User: What is the target?

Model: It is uL22, a protein of the large ribosomal subunit, from Candidatus Dojkabacteria. The sequence used here may be just one domain of it.

User: The binder is a 68-residue minibinder, and these are the sequences.

Target: MNNTVYAKTKYVRMSAQKVRLVVDMVRGKNALEALVELKFVNKYAALPVIKTIESAVANAVNNDDADRKSLVIVEAFVNEAPTFKRGRAVSKGRYHKILKRNSHIIIGVSDQKKKIQRK

Starting binder: SHMERMFRNLIRQVEAMGLRDREAQRLLRRLKRAFREYIRAGGDREAREENAEAAWEALVRLEELAAQ

Predicted structure:
């Protein structure tokens, strides 16, 4: 069985909806192909996804001796992170909450060429 | 095709970085070749993977040079 190696990037200061658009583009693709494509698709929203893919690739190479060029993104999703609540005084005796949206990015990669290893 | 248009746009962005030294020009040529060979590979999975890796390595090195 092929192992899936994961990486997470926590508390990305973007809405999960915006990040999910980028994550959906890379699901199922070769990891390095996805990295190349992301360089030119919405640079700000792509940056945290790029970092997460790079981390997952590095983890797979370091931990499983995976062949970097054959890794495929087999899991890719975004969870809403807990919202960071912050107060700000806006007038005498009044207090205003500011809600900051955060996301967690989860990327799992697997080496499709390592299906049978004990022969 | 959509892939060819994406690669053309990527090359333009790299060229706009204005890197003129010999190493940068060599890396740009490698990047262009990797994209061309990637497209020509079609269904040849090993060739696609090899050229995607070459393209990514060249991009990383070009970005490092741009940051100097």
């Amino acid at each position: 069985m092929n192992n899936t190696v994961y990486a997470k990037t926590k508390y990305v200061r973007m809405s999960a909806q915006k990040v999910r658009l980028v994550v959906d583009m890379v699901r199922g693709k070769n990891a390095l192909e996805a990295l190349v494509e992301l360089k030119f698709v919405n640079k700000y929203a792509a940056l945290p996804v790029i970092k997460t893919i790079e981390s997952a690739v590095a983890n797979a190479v370091n931990n499983d001796d995976a062949d970097r060029k054959s890794l495929v993104i087999v899991e890719a999703f975004v969870n809403e992170a807990p919202t960071f609540k912050r107060g700000r005084a806006v007038s005498k005796g009044r207090y205003h909450k500011i809600l900051k949206r955060n996301s967690h990015i989860i990327i799992g990669v697997s080496d499709q060429k390592k299906k049978i290893q004990r022969k | 095709s959509h892939m060819e248009r994406m690669f053309r746009n990527l090359i333009r962005q790299v060229e706009a970085m204005g890197l003129r030294d010999r190493e940068a020009q060599r890396l740009l040529r490698r990047l262009k070749r990797a994209f061309r060979e990637y497209i020509r590979a079609g269904g040849d999975r090993e060739a696609r993977e090899e050229n995607a890796e070459a393209a990514w390595e060249a991009l990383v090195r070009l970005e490092e040079l741009a940051a100097q």

Where does it sit?

Model: Its three helices meet a largely helical surface of the target, where Leu32, Leu35, Val36 and Phe40 offer nonpolar patches among the charged Glu33, Lys39, Glu54, Arg68 and Lys69. All structures and binding outcomes here come from computation, not measurement. Each trial is compared with the parent sequence, meaning the best design so far.

User: The first trial is Ala52→Val, in the binder's third helix, where alanine rests against the target's Leu32 and Glu33. What is the predicted consequence for binding?

Model: Essentially none, so the parent stays. Valine touches the same residues, while the binder's Asn9 picks up the target's Phe40 and its Leu59 picks up Lys39. There seems to be room for a slightly larger side chain, but no reward for it.

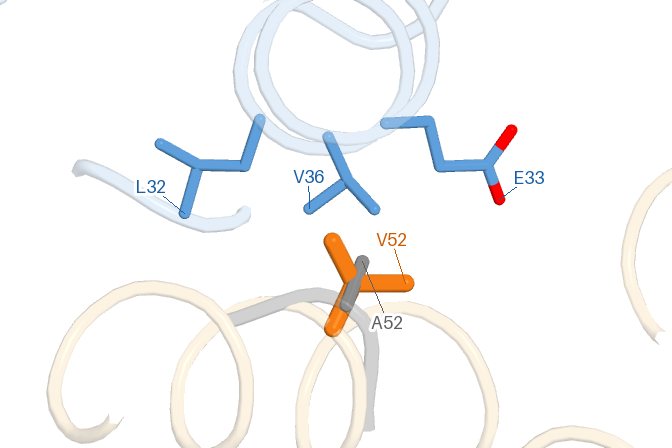
Ala52→Val beside the target's Leu32, Glu33 and Val36, with the old side chain gray, the new one orange and target residues blue. Here and below, any dashes link polar atoms that lie close in one sampled model; the text follows the consensus of the predictions, so the two can differ.

User: Arg45 of the binder only grazes the target's Lys113. Is Arg45→Ile expected to weaken binding?

Model: Yes, greatly, and the variant has no reliable modelled position on the target. So slight a contact doesn't explain this. One possibility is that a β-branched, nonpolar residue disturbs the binder's own structure here.

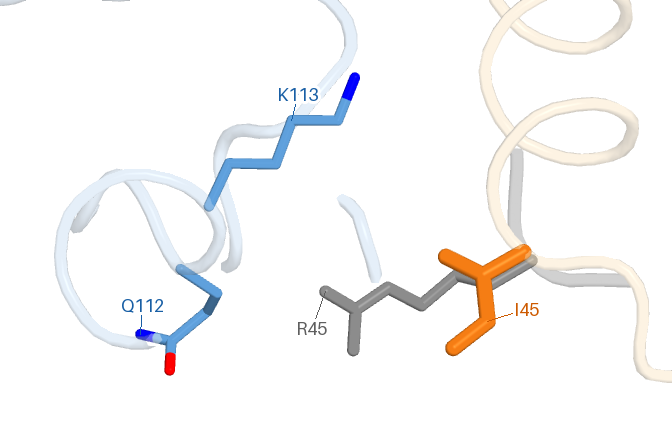
Arg45→Ile with the target's Gln112 and Lys113.

User: Leu10, in the binder's first helix, lies against the target's Lys39 and Phe40. What is the expected outcome of Leu10→Glu?

Model: Binding is likely much impaired, and again no convincing complex emerges. Glutamate might seem a partner for the lysine, but placing a carboxylate against the phenylalanine ring probably costs too much in lost water.

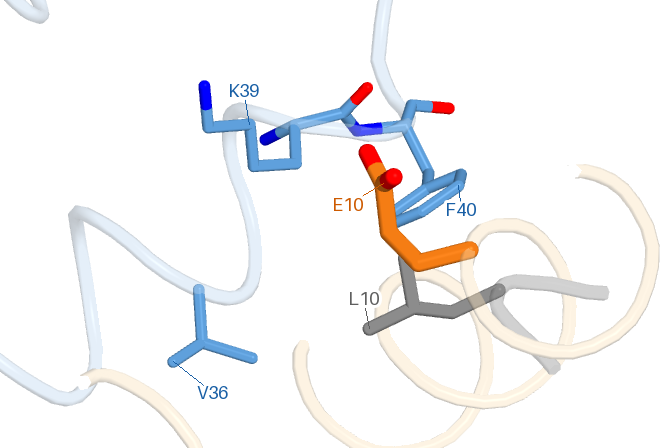
Leu10→Glu, laid onto the parent's pose, with the target's Val36, Lys39 and Phe40.

User: Trp56, in the binder's third helix, spreads across the target's Leu32, Leu35, Val36, Lys39, Ile50 and Glu54. What does Trp56→Tyr do to predicted binding?

Model: It becomes stronger, and this variant is the new parent sequence. Tyrosine keeps the contacts with Leu32 and Leu35, gives up Val36, Lys39 and Ile50, and forms a hydrogen bond to Glu54. A ring tipped with a hydroxyl plausibly suits a nonpolar patch with an acid at its edge, even though it covers less surface.

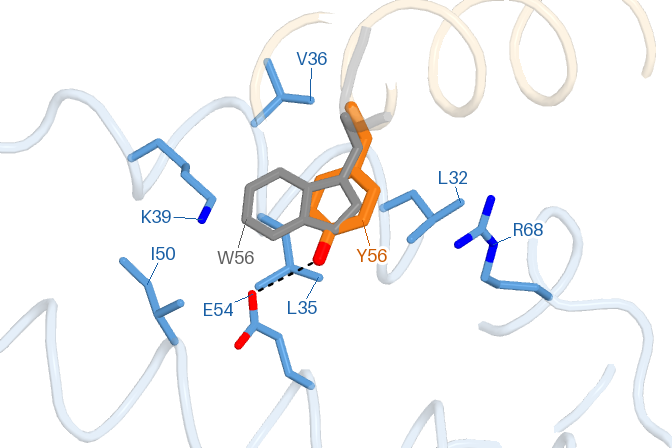
Trp56→Tyr among the target's Leu32, Leu35, Val36, Lys39, Ile50, Glu54 and Arg68.

User: In that parent, the binder's Glu53 touches the target's Leu32, Arg68 and Lys69, forming a salt bridge with the arginine. Does Glu53→Asp make a weaker binder in the predictions?

Model: Yes, far weaker, with no trustworthy placement on the target. The charge is preserved, so length may be what matters. Aspartate is one methylene shorter and may be unable to lie along Leu32 while reaching Arg68. It is also less favorable in a helix.

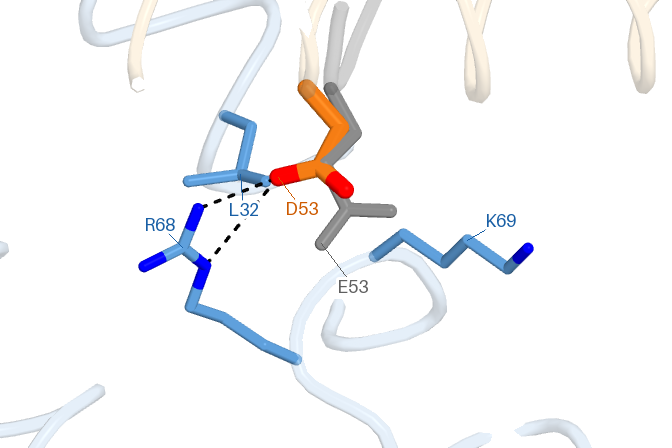
Glu53→Asp with the target's Leu32, Arg68 and Lys69.

User: The binder's Arg48 paired with the target's Glu33 at the start, but has no persistent target contact in this parent. What should be expected of Arg48→Tyr?

Model: Binding is likely much worse, and the complex cannot be modelled with confidence. The contacts give no clear reason. A flexible positive side chain may be more comfortable near Glu33 than a rigid ring is.

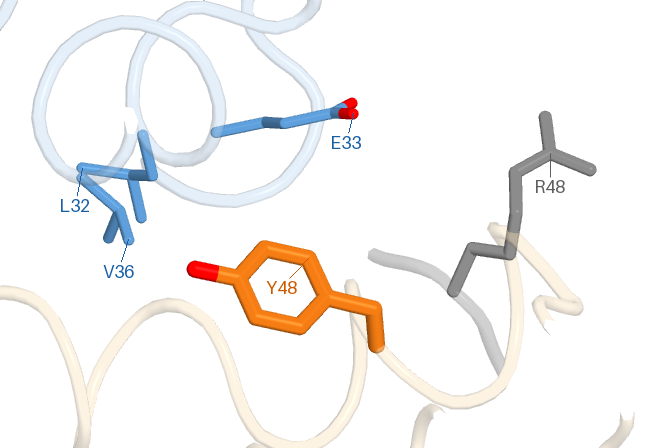
Arg48→Tyr near the target's Leu32, Glu33 and Val36.

User: Leu59, in the binder's third helix, sits against the target's Val36 and Phe40. How does Leu59→Phe affect predicted binding?

Model: It becomes much weaker. Phenylalanine loses both contacts and touches Lys39 instead. Both side chains are hydrophobic, so the likely problem is shape: the flat, larger ring doesn't settle where leucine does.

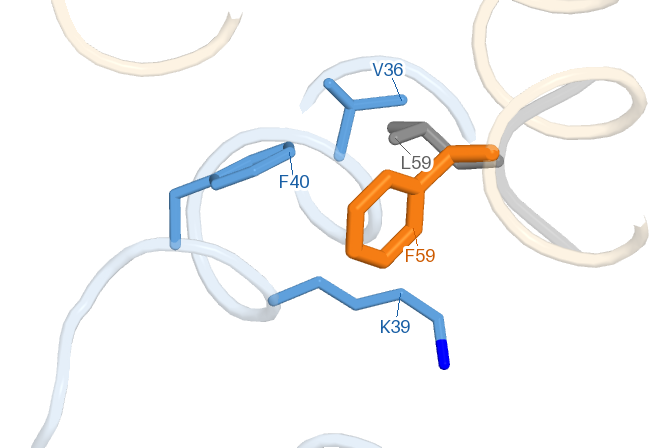
Leu59→Phe with the target's Val36, Lys39 and Phe40.

User: The binder's Glu49 now lies against the target's Lys69 and Ser70. Is Glu49→Met predicted to weaken binding?

Model: Yes, by a large margin. Methionine contacts the target's Asn30 and Glu33 instead. Elsewhere, the binder's Phe35 loses Val36, its Glu53 no longer packs against Arg68, and its Tyr56 loses Leu32. An acid next to the target's basic Arg68 and Lys69 may help hold the whole helix in place.

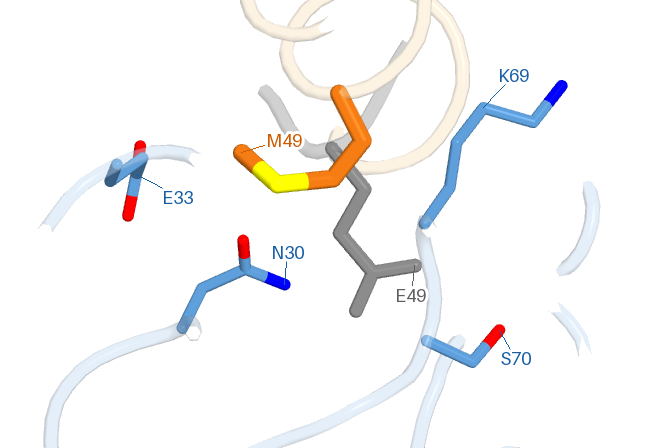
Glu49→Met with the target's Asn30, Glu33, Lys69 and Ser70.

User: In the current parent, the binder's Leu10 touches the target's Phe40. What is the expected result of Leu10→Met?

Model: Binding is likely much improved, and the mutation joins Tyr56 in a new parent sequence. Methionine still touches Phe40. The binder's Tyr56 and Leu59 both gain contact with the target's Lys39, while its Met6 loses Glu37. A flexible, unbranched side chain may fit the ring better and let the neighbors settle, though these modest contact changes don't fully account for the size of the gain.

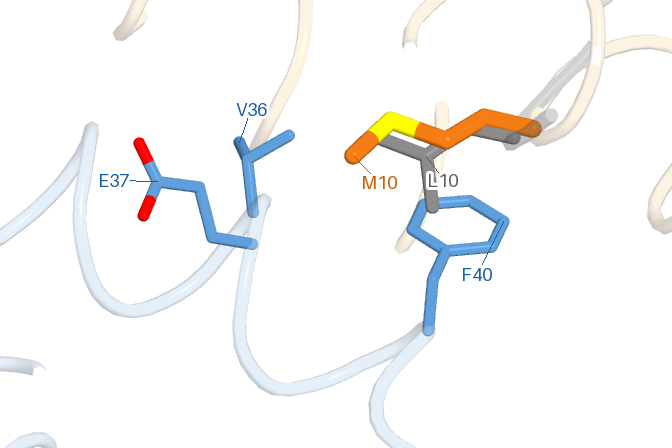
Leu10→Met with the target's Val36, Glu37 and Phe40.

User: One helical turn along, the binder's Val14 also meets the target's Phe40. What follows for predicted binding from Val14→Ile?

Model: It becomes weaker. Although isoleucine is larger, it only brushes Phe40, and the binder's Gln13 loses its contact with that ring. The extra carbon may nudge this part of the first helix away.

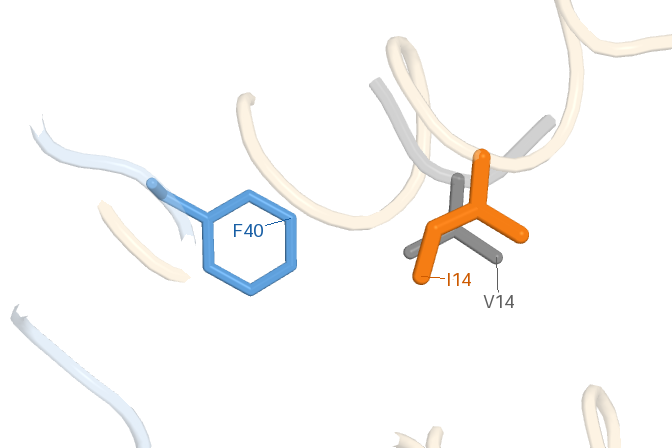
Val14→Ile beside the target's Phe40.

User: The binder's Glu53 still touches the target's Leu32, Arg68 and Lys69, with its salt bridge to Arg68. Is Glu53→Thr expected to give a weaker binder?

Model: Yes, a much weaker one. Threonine retains only Leu32. The binder's Gln13 and Val14 leave the target's Phe40, and its Glu49 leaves Lys69. New contacts, from the binder's Met6 to Phe40 and a salt bridge from its Arg48 to Glu33, don't compensate. Taken with the aspartate result, this suggests that the position needs glutamate's reach, probably along with its charge.

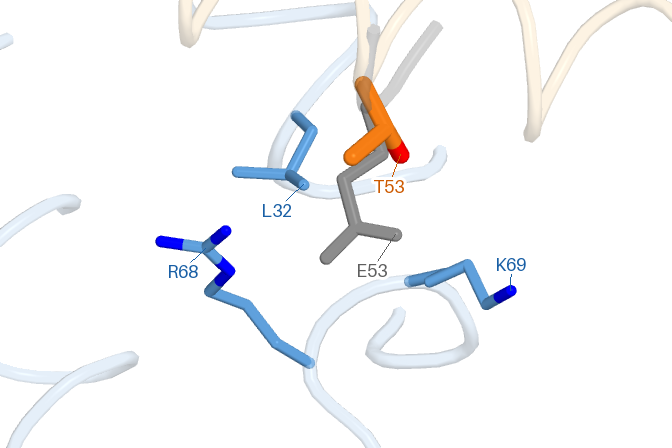
Glu53→Thr with the target's Leu32, Arg68 and Lys69.

User: Gln13 of the binder leans on the target's Phe40. What outcome is expected for Gln13→Ala?

Model: Binding is likely impaired. Alanine still touches Phe40, and the binder's Met6 and Met10 gain contacts with the target's Glu37 and Val36, respectively. Glutamine's longer side chain presumably covers more of the ring than a methyl group can.

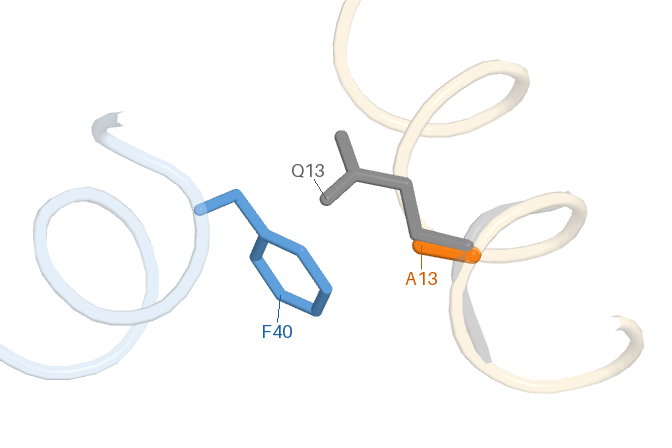
Gln13→Ala beside the target's Phe40.

User: The binder's Met10 rests on the target's Phe40. What effect is Met10→Gln predicted to have?

Model: Binding becomes much weaker. Glutamine is about as long as methionine and still touches Phe40, so the contacts alone don't show why. With glutamate also faring badly here, the likely explanation is that this position needs a nonpolar side chain.

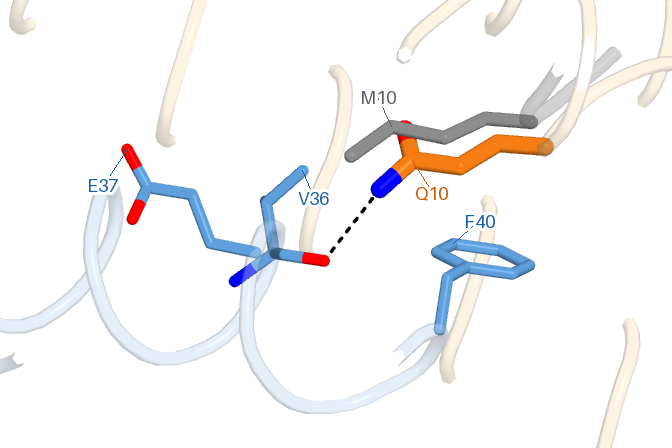
Met10→Gln with the target's Val36, Glu37 and Phe40.

User: With Met10 in the parent, the binder's Glu49 still contacts the target's Lys69 and Ser70. Does Glu49→Met weaken predicted binding in this setting?

Model: Yes, sharply again. Methionine keeps Lys69 this time, but loses Ser70 and touches Asn30 and Glu33. The binder's Met6 gains the target's Glu37, and its Met10 and Tyr56 gain Val36. Meanwhile its Ala52 loses Glu33, Tyr56 loses Leu32 and Leu59 loses Val36. Such rearrangement in both parents supports the idea that the acid helps position the third helix.

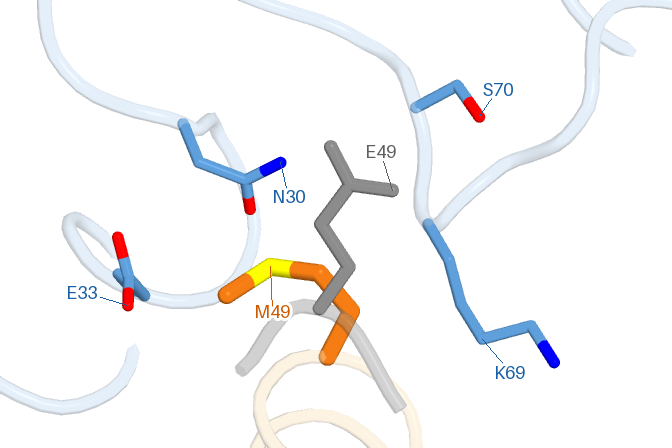
Glu49→Met with the target's Asn30, Glu33, Lys69 and Ser70.

User: Val60, in the binder's third helix, makes only glancing contact with the target's Lys39. What is the outlook for Val60→Phe?

Model: Binding is likely worse. Phenylalanine finds no lasting contact with the target. The cause is unclear, but the ring may just add exposed hydrophobic bulk at the rim.

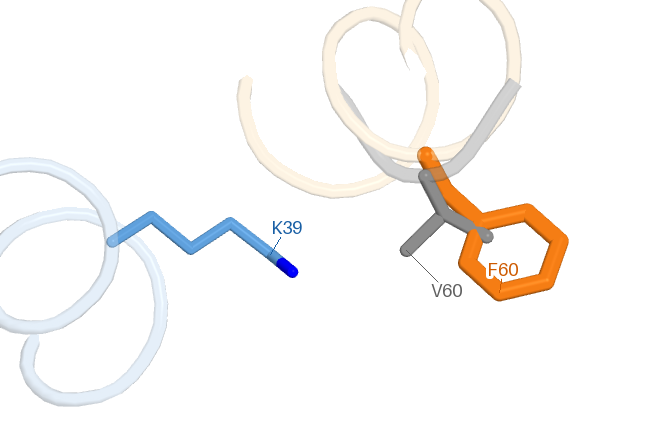
Val60→Phe near the target's Lys39.

User: In this parent, the binder's Arg48 lightly touches the target's Glu33. What does Arg48→Lys mean for predicted binding?

Model: It is about unchanged, and the parent is kept. Lysine makes the same faint contact. Since tyrosine fared so poorly in an earlier parent, a long, flexible, positive side chain may be what matters here.

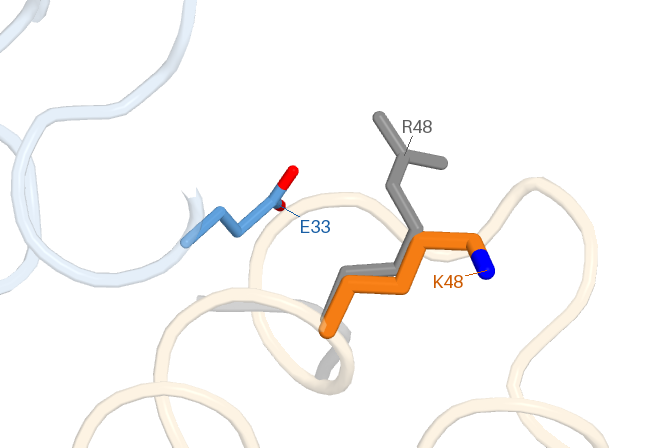
Arg48→Lys near the target's Glu33.

User: The binder's Leu59 now touches the target's Val36, Lys39 and Phe40. Is Leu59→Phe predicted to weaken binding from this parent?

Model: Yes, severely, and this time no dependable bound arrangement is found. As before, the ring is probably too bulky or rigid for the space leucine fills.

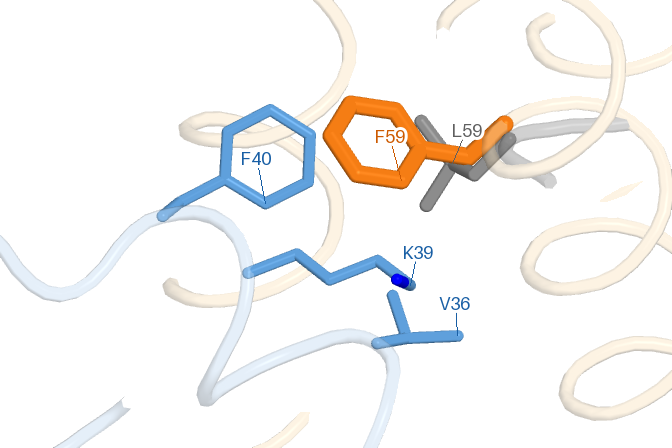
Leu59→Phe, laid onto the parent's pose, with the target's Val36, Lys39 and Phe40.

User: Which design is best overall?

Model: The one carrying Leu10→Met/Trp56→Tyr. It is predicted to bind far better than the starting binder, and its interface is modelled with confidence.

Final binder: SHMERMFRNMIRQVEAMGLRDREAQRLLRRLKRAFREYIRAGGDREAREENAEAAYEALVRLEELAAQ

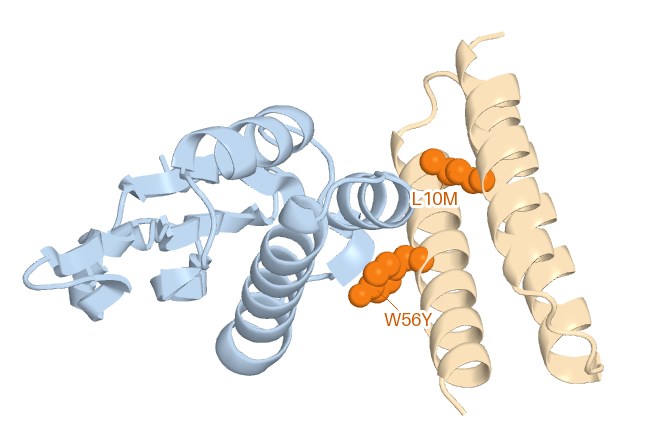
The whole final complex, with the target pale blue, the binder pale orange and the side chains that differ from the start shown as orange spheres.

User: What does this target want from a binder?

Model: The predictions favor closely fitted nonpolar contacts flanked by acids. The target's Phe40 is covered by the binder's Met10, Gln13, Val14 and Leu59. Position 10 does best with flexible, nonpolar methionine, 13 prefers glutamine to alanine, 14 prefers valine to isoleucine, and 59 prefers leucine to phenylalanine. At binder position 56, tyrosine is favored, lying against the target's Leu32, Leu35 and Lys39 while hydrogen bonding to Glu54.

Glutamate is favored at binder positions 49 and 53, facing the target's Arg68, Lys69 and Ser70. The final model also has salt bridges from the binder's Glu57 to Arg68 and Glu63 to Lys39, a hydrogen bond from its Tyr38 to Glu33, and contacts from its Phe35 to Val36 and Glu50 to Lys69, though no trial tests those positions. Binder position 52 accepts alanine or valine, and 48 accepts arginine or lysine.

The predictions argue against polar residues at binder position 10, shorter side chains at 53, methionine in place of the acid at 49, and aromatic rings at 48, 59 or 60. They also favor keeping Arg45 over isoleucine, even though it has almost no contact with the target in the starting model.